# Side-chain replacements in a minibinder against a bacterial ester cyclase

The target was a bacterial ester cyclase, or possibly one domain of it: MTNSEVSDQILKDFNSANWDGWKSAIADNAKMEDMATGQVAEGADACLAYAQQWKSMYPDMIGTLNNRIESGNTLVEECTWVGTNTGEIPMPDGSKIPATGKSVTVNNVLIFTFENGKMTSFKNYLDMMSMMGQLGLAG

The starting design was a 67-residue minibinder: SYSKEEILEFARKAFKKNENGRKFVERKDKIVRSELMEAFRDASKEFGPKYFFFLSLLFYLLELVYN

The predicted pose of the binder on its target:
């Protein structure tokens, strides 16, 4: 499979919540970075948990690939994400922010790096201001 | 929407064990974004990805409070 075909399968598996398939495309030492905040997930299990937390808050979330640029082992992907926040937002103290019930449409850019047909790096450039505005959490 | 006091309380709880994050909660001046990103990188490693959305929300709210 090409890196683009692997990435297509990753998106399909996220959209369908096929977590065994999703994780099979991820290197054991894979790393995710949220470029808006500096947050990081290191290792395949942490990367999987990152993907799953989106689905826990937005069980119906679907991503659509709008554009892809491939150069060597790097993919740059423009995506649109649509979902409704029906899941609670957990906080580290054990409490939760109630689900907003709001639907969002948000864009991001994902930068993937691949080695040996597996994703080793995943950077997320998400339009956070737009998302927070649509949730009503930013005023 | 959240009041400044509510946002600071979220931050106090999130940064209880994070020295760099505690400094932002205790400061009453402007934010240096690179320092905030370092504090949130540390918090993300402490708590793990389950809390990344909450931490992203807090990051955004703190930027509104201090900028």

The site combined an exposed strand around target Gln39 and Val40, a hydrophobic region around Tyr50 and Trp54, a Pro90-Met91-Pro92 stretch, and a methionine-rich helix starting near Met128. The binder covered it mainly with helices 3 and 4 and the loop between them. All structures here were computed, and every statement about binding came from a predicted assessment of the interface, with nothing measured. Each variant was compared with its parent, the best design up to that point.

## Tyr51Phe and Tyr60Phe

Combining Tyr51Phe with Tyr60Phe gave a large predicted loss. In the parent, loop residue Tyr51 lay against target Pro90, Met91 and Pro92, while Tyr60 on helix 4 met target Met129, Met132 and Ala138. Only the hydroxyls were removed, yet the variant could not be placed reliably. The parent's contacts did not explain that sensitivity.

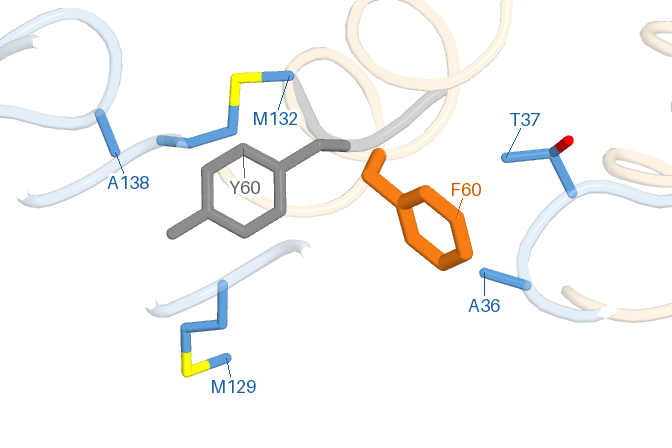
Tyr60Phe overlaid on the parent's pose, with the old side chain gray, the new one orange, and target residues including Met129, Met132 and Ala138 blue. In every panel, a dashed line is a polar contact in that particular model; the description keeps to bonds found in a majority of the models.

## Phe52Met and Leu64Met

Phe52Met and Leu64Met, both on helix 4, were together predicted to be beneficial, and this variant became the parent. Binder Met52 kept the backbone hydrogen bond to target Gln39 and most of the ring's packing, losing target Ala41. Binder Met64 grazed target Met129 and Ala138, and binder Tyr2 and Phe53 gained backbone hydrogen bonds. This comparison could not assign the gain to either replacement.

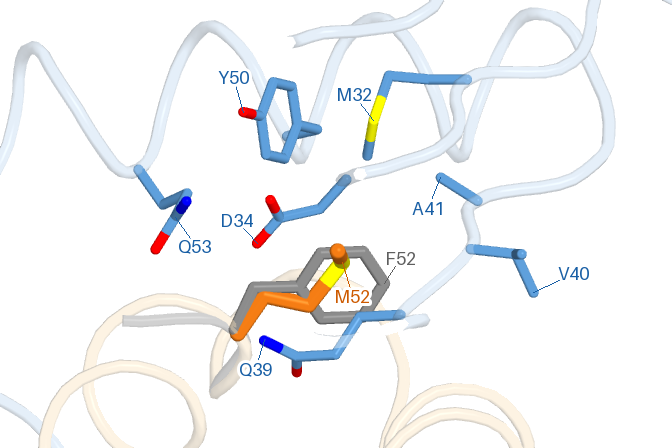
Phe52Met among target Met32, Gln39, Val40, Ala41 and Tyr50.

## Arg41Val and Phe54Val

Predicted binding was much weaker with Arg41Val and Phe54Val. On helix 3, Arg41 had rested on target Gly38 and Val40, whereas valine made no lasting contact. On helix 4, Val54 kept target Met91 and Ile97 but exchanged Pro92 for Ile89, and the binder shifted. The short valines probably lacked the reach to hold the original arrangement.

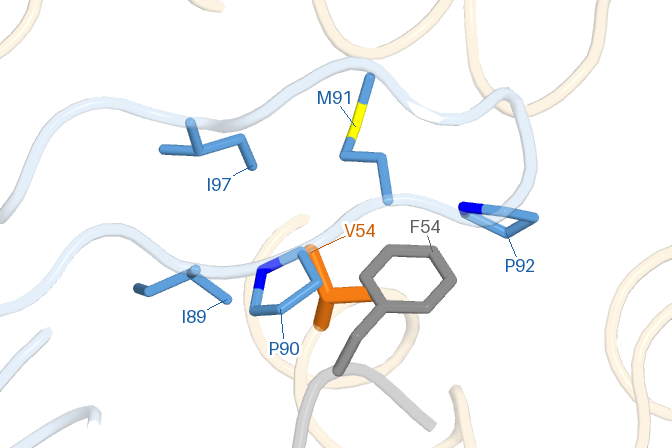
Phe54Val beside target Ile89, Met91, Pro92 and Ile97.

## Phe40Ala and Pro49Gly

The pair Phe40Ala and Pro49Gly was predicted to be strongly deleterious. Phe40 on helix 3 had only brushed the target, but the binder's loop residue Pro49 had sat against target Ala46, Ala49 and Tyr50. Neither new residue held a contact, and the pose moved. Glycine may have cost both packing and loop rigidity.

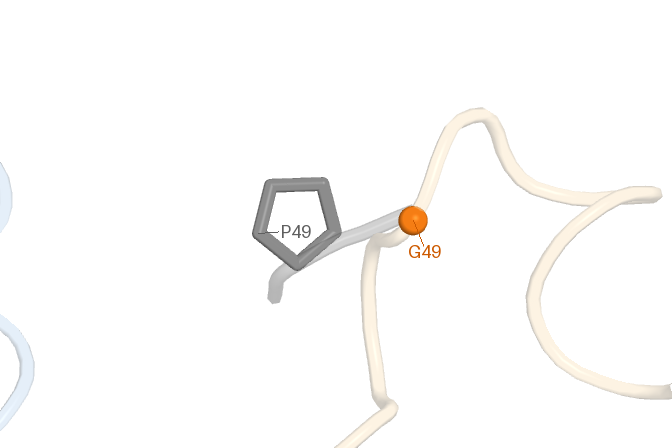
Pro49Gly with the parent overlaid on the new pose and no target residue near enough to draw.

## Phe40Thr and Arg41Phe

Predicted affinity was lower after Phe40Thr and Arg41Phe. Binder Thr40 reached target Gln39, and Phe41 retained the packing on target Gly38 and Val40 while removing a positive charge near target Lys31. These local changes did not explain the loss, which may have reflected binder Tyr2 leaving target Leu137 and binder Met52 leaving target Val40.

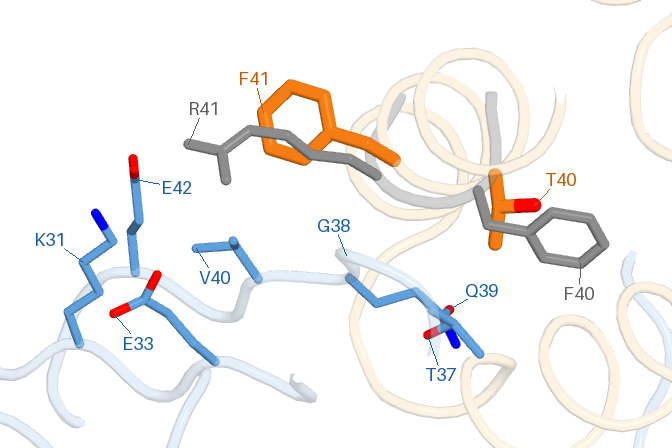
Arg41Phe and Phe40Thr near target Lys31, Glu33, Gln39 and Val40.

## Tyr51Ile

Tyr51Ile alone caused a large predicted loss. The tyrosine had lain along target Pro90, Met91 and Pro92, and with isoleucine no dependable binding mode emerged. Aromatic rings stack well against prolines, so a branched aliphatic side chain was probably the wrong shape for this surface despite being hydrophobic.

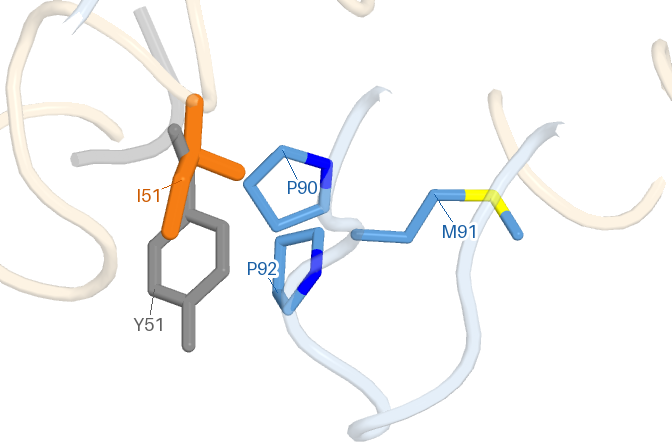
Tyr51Ile overlaid on the parent's pose beside target Pro90, Met91 and Pro92.

## Tyr51Arg and Phe53Tyr

With Tyr51Arg and Phe53Tyr, the design was a far poorer predicted binder, and its placement became uncertain. Phe53 on helix 4 had nestled among target residues including Trp54, Met57, Ile89 and Met131. A hydroxyl could be costly to bury there, although losing the ring at binder position 51 might have been enough.

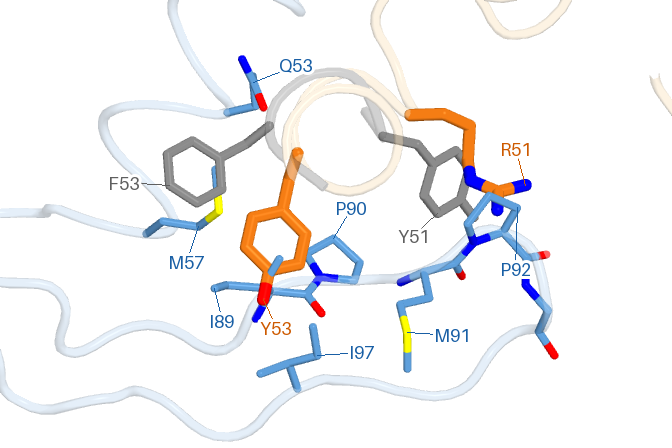
Phe53Tyr and Tyr51Arg overlaid on the parent's pose near target Met57, Ile89, Pro90 and Pro92.

## Arg41Leu and Met64Ala

A large predicted loss followed Arg41Leu and Met64Ala, with no convincing complex. Binder Arg41 had lain across target Gly38 and Val40, while binder Met64 had made only glancing contacts. Every variant lacking Arg41 had fared poorly, suggesting that arginine suited this position, but each had also carried another replacement.

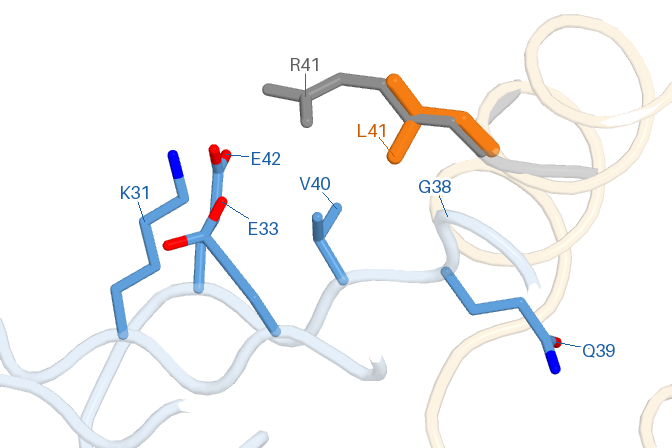
Arg41Leu overlaid on the parent's pose near target Lys31, Glu33, Gly38 and Val40.

## Leu55Phe and Tyr60His

Leu55Phe with Tyr60His was predicted to be neutral, so the parent was retained. On helix 4, position 55 switched from target Gln39 to Pro92. Binder His60 kept target Met129 and Met132, added Met128, and gave up Gly133 and Ala138. These exchanges, along with others nearby, appeared to balance out.

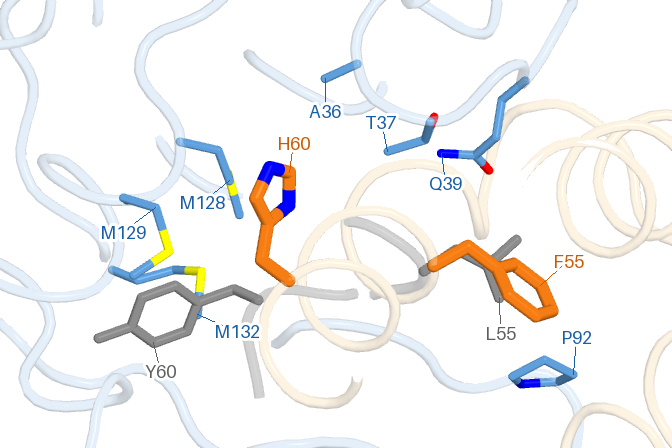
Tyr60His and Leu55Phe with target Gln39, Pro92, Met128, Met129 and Met132.

## Lys28Leu and Met37Arg

Lys28Leu and Met37Arg produced a predicted gain, and both were carried forward. Position 28 on helix 2 had no persistent target contact before or after. On helix 3, Met37 had leaned on target Thr37 and Gly38, whereas arginine hydrogen-bonded to the backbone of target Met35 and Ala36. Its long, donor-rich side chain plausibly suited that loop's carbonyls, though it was not tested alone.

Elsewhere, binder Arg41 gained a salt bridge to target Glu33, and binder Phe15 met target Pro92. Target Asp93 traded a salt bridge with binder Lys13 for a backbone hydrogen bond with binder Ala14.

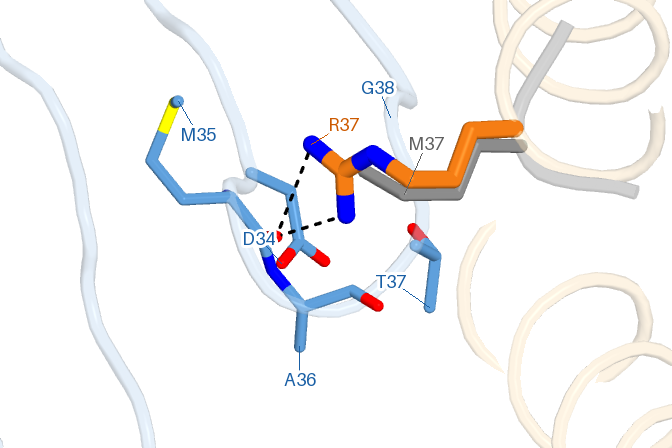
Met37Arg beside target Met35, Ala36, Thr37 and Gly38.

## Pro49Val and Phe59Thr

Predicted affinity was much lower with Pro49Val and Phe59Thr. Binder Pro49 had touched target Ala46 and Ala49, and Phe59 on helix 4 had covered target Thr37. Neither replacement maintained contact, the binder shifted, and its Leu57 left target Met132. As with glycine earlier, losing the proline may have changed the loop's shape.

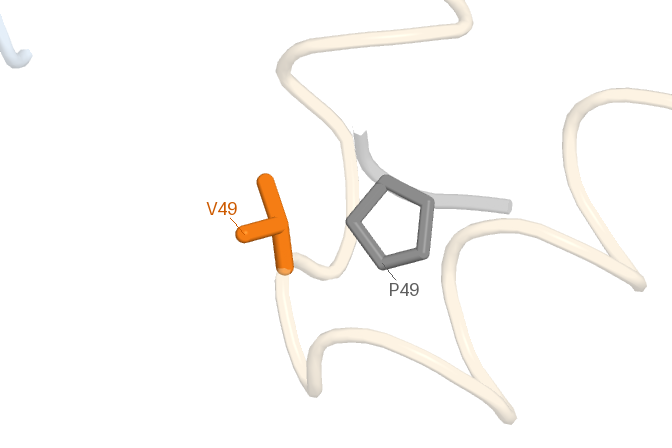
Pro49Val with the parent overlaid on the new pose and no target residue within drawing range.

## Met52Asp and Phe54Met

Met52Asp plus Phe54Met was predicted to be highly deleterious, leaving no trustworthy pose. Binder Met52 had contacted target Tyr50, Gln53 and Trp54, and binder Phe54 had covered target Met91 and Pro92. Burying a carboxylate beside aromatic rings was a likely penalty, but losing the Phe54 ring could also have contributed.

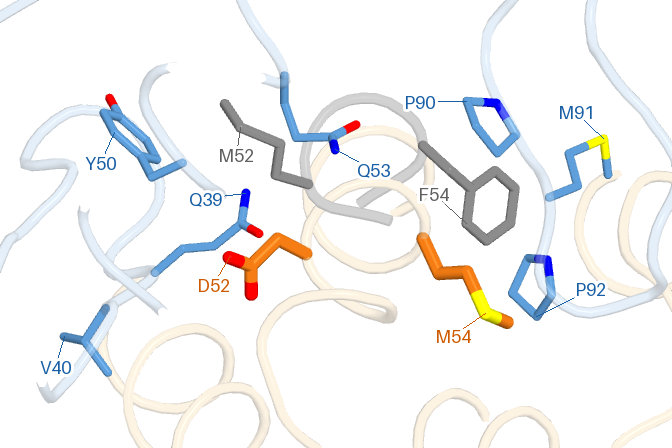
Met52Asp and Phe54Met overlaid on the parent's pose near target Tyr50, Gln53, Met91 and Pro92.

## Phe15Met and Lys50Tyr

The variant carrying Phe15Met and Lys50Tyr was a much poorer predicted binder. Phe15 on helix 1 had pressed against target Pro92, while binder Lys50 in the loop had only skimmed target Gln53 and Pro90. Without a reliable new pose, lost ring packing could not be distinguished from crowding in the loop.

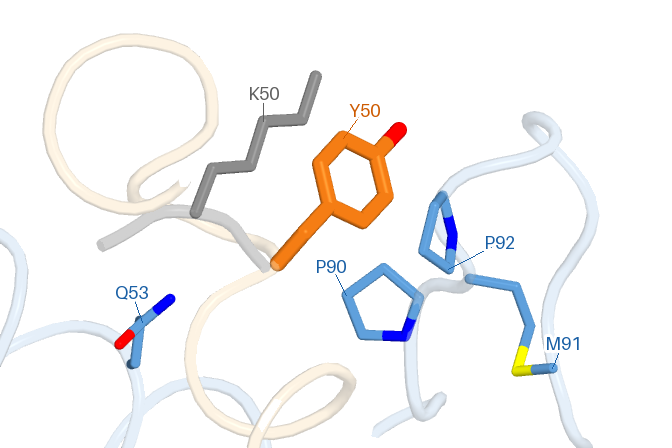
Lys50Tyr near target Gln53, Pro90, Met91 and Pro92.

## Phe15Glu and Phe59Ile

Phe15Glu and Phe59Ile made predicted binding far weaker. The binder's Phe15 and Phe59 had covered target Pro92 and Thr37, respectively, and the variant found no well-defined position. Glutamate was probably a poor partner for proline, and isoleucine may have been too short, but their effects were not separated.

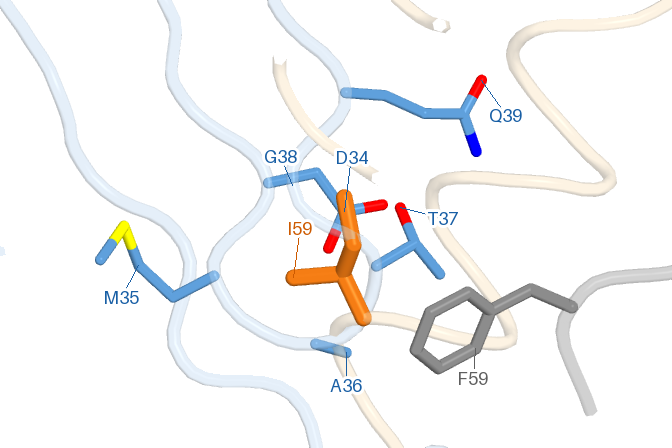
Phe59Ile overlaid on the parent's pose near target Ala36, Thr37 and Gly38.

## Met52Phe

On its own, Met52Phe gave higher predicted affinity, and the variant became the parent. The restored phenylalanine kept the backbone hydrogen bond to target Gln39 and the packing on Tyr50 and Trp54. It left target Gln53 but added packing against Asp34 and Gln39, while binder Met64 settled onto target Ala138.

The rigid ring probably filled this space better. That hinted that Leu64Met had driven the earlier paired gain, although the surrounding sequence had since changed.

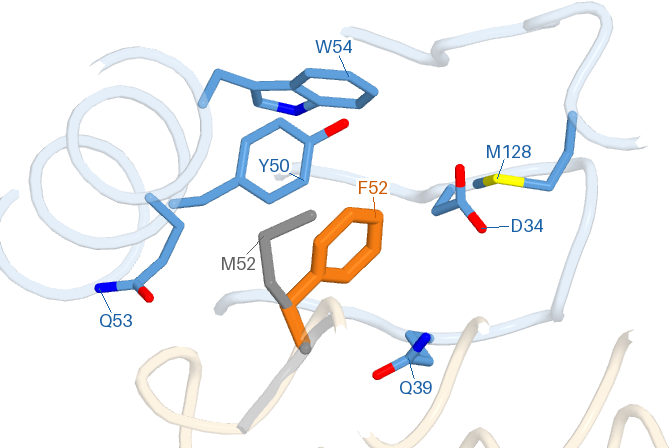
Met52Phe among target Asp34, Gln39, Tyr50 and Trp54.

## Ala14Thr and Arg37Met

Ala14Thr with Arg37Met led to a predicted loss. On helix 1, Thr14 touched target Pro92 in place of alanine's backbone hydrogen bond with target Asp93. Binder Met37 returned to target Thr37 and Gly38, giving up arginine's bond to the target Met35 backbone. The new packing apparently did not make up for the lost hydrogen bonds.

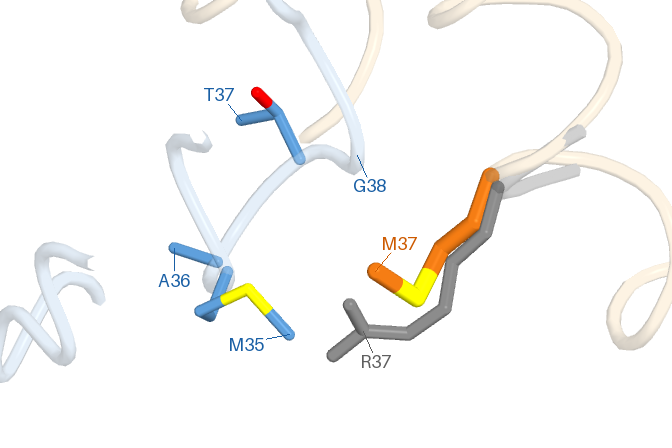
Arg37Met beside target Met35, Ala36, Thr37 and Gly38.

## Ser44Trp and Phe59Tyr

Together, Ser44Trp and Phe59Tyr were predicted to be strongly deleterious. Ser44 on helix 3 had hydrogen-bonded to the backbone of target Val40, whereas tryptophan bonded to that of Thr37. Binder Tyr59 lost target Thr37 and only grazed Ala36. Binder Arg41 and Lys45 both came off target Val40, and the salt bridge to target Glu33 broke, suggesting that the bulky indole pushed helix 3 away from the strand.

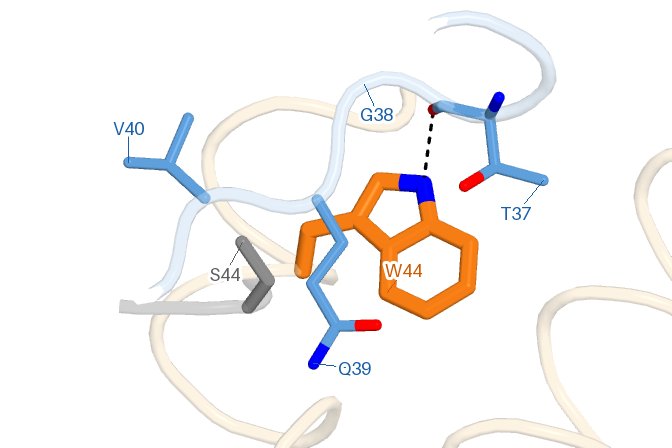
Ser44Trp against target Thr37, Gly38, Gln39 and Val40.

## Arg37Ser and Ser44Trp

Predicted affinity was far lower with Arg37Ser and Ser44Trp, and no credible complex was obtained. Binder Arg37 and Ser44 had bonded to the target backbone at Met35 and Val40, respectively. Serine was probably too short to stand in for arginine, and tryptophan may again have crowded the strand.

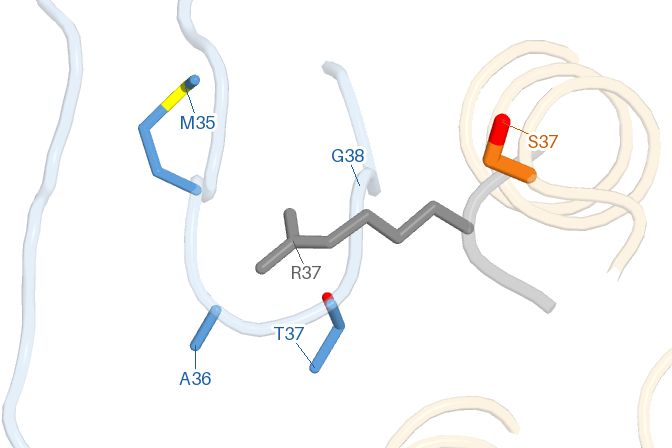
Arg37Ser overlaid on the parent's pose near target Met35, Ala36 and Thr37.

## The resulting design and what the target favored

The best design overall was the Met52Phe variant: SYSKEEILEFARKAFKKNENGRKFVERLDKIVRSELREAFRDASKEFGPKYFFFLSLLFYLLEMVYN

It differed from the start by Lys28Leu, Met37Arg and Leu64Met. Its predicted binding was much stronger than the start's, and its interface was modelled with confidence.

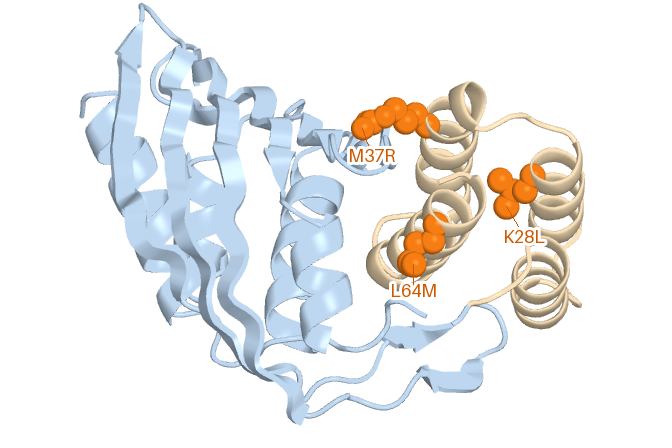
The final complex, with the target pale blue, the binder pale orange, and side chains that differ from the start as orange spheres.

The predictions favored an aromatic core, with binder Phe52 and Phe53 in the hydrophobic region around target Trp54, and binder Tyr51, Phe54 and Phe15 around target Pro92. The cleanest evidence was for tyrosine over isoleucine at position 51 and phenylalanine over methionine at 52. The other preferences rested on paired replacements.

Around that core, they favored binder Arg37 reaching the target's loop backbone, Arg41 pairing with target Glu33, a small Ser44 bonding to the strand, and Ala14 close to target Asp93. Binder Pro49 and Phe59 appeared worth keeping, as did Met64 at the edge, while positions 55 and 60 tolerated phenylalanine and histidine together. The predictions argued against shrinking the aromatic contacts, adding charge or polarity to the core, replacing the loop proline, and putting bulk at position 44.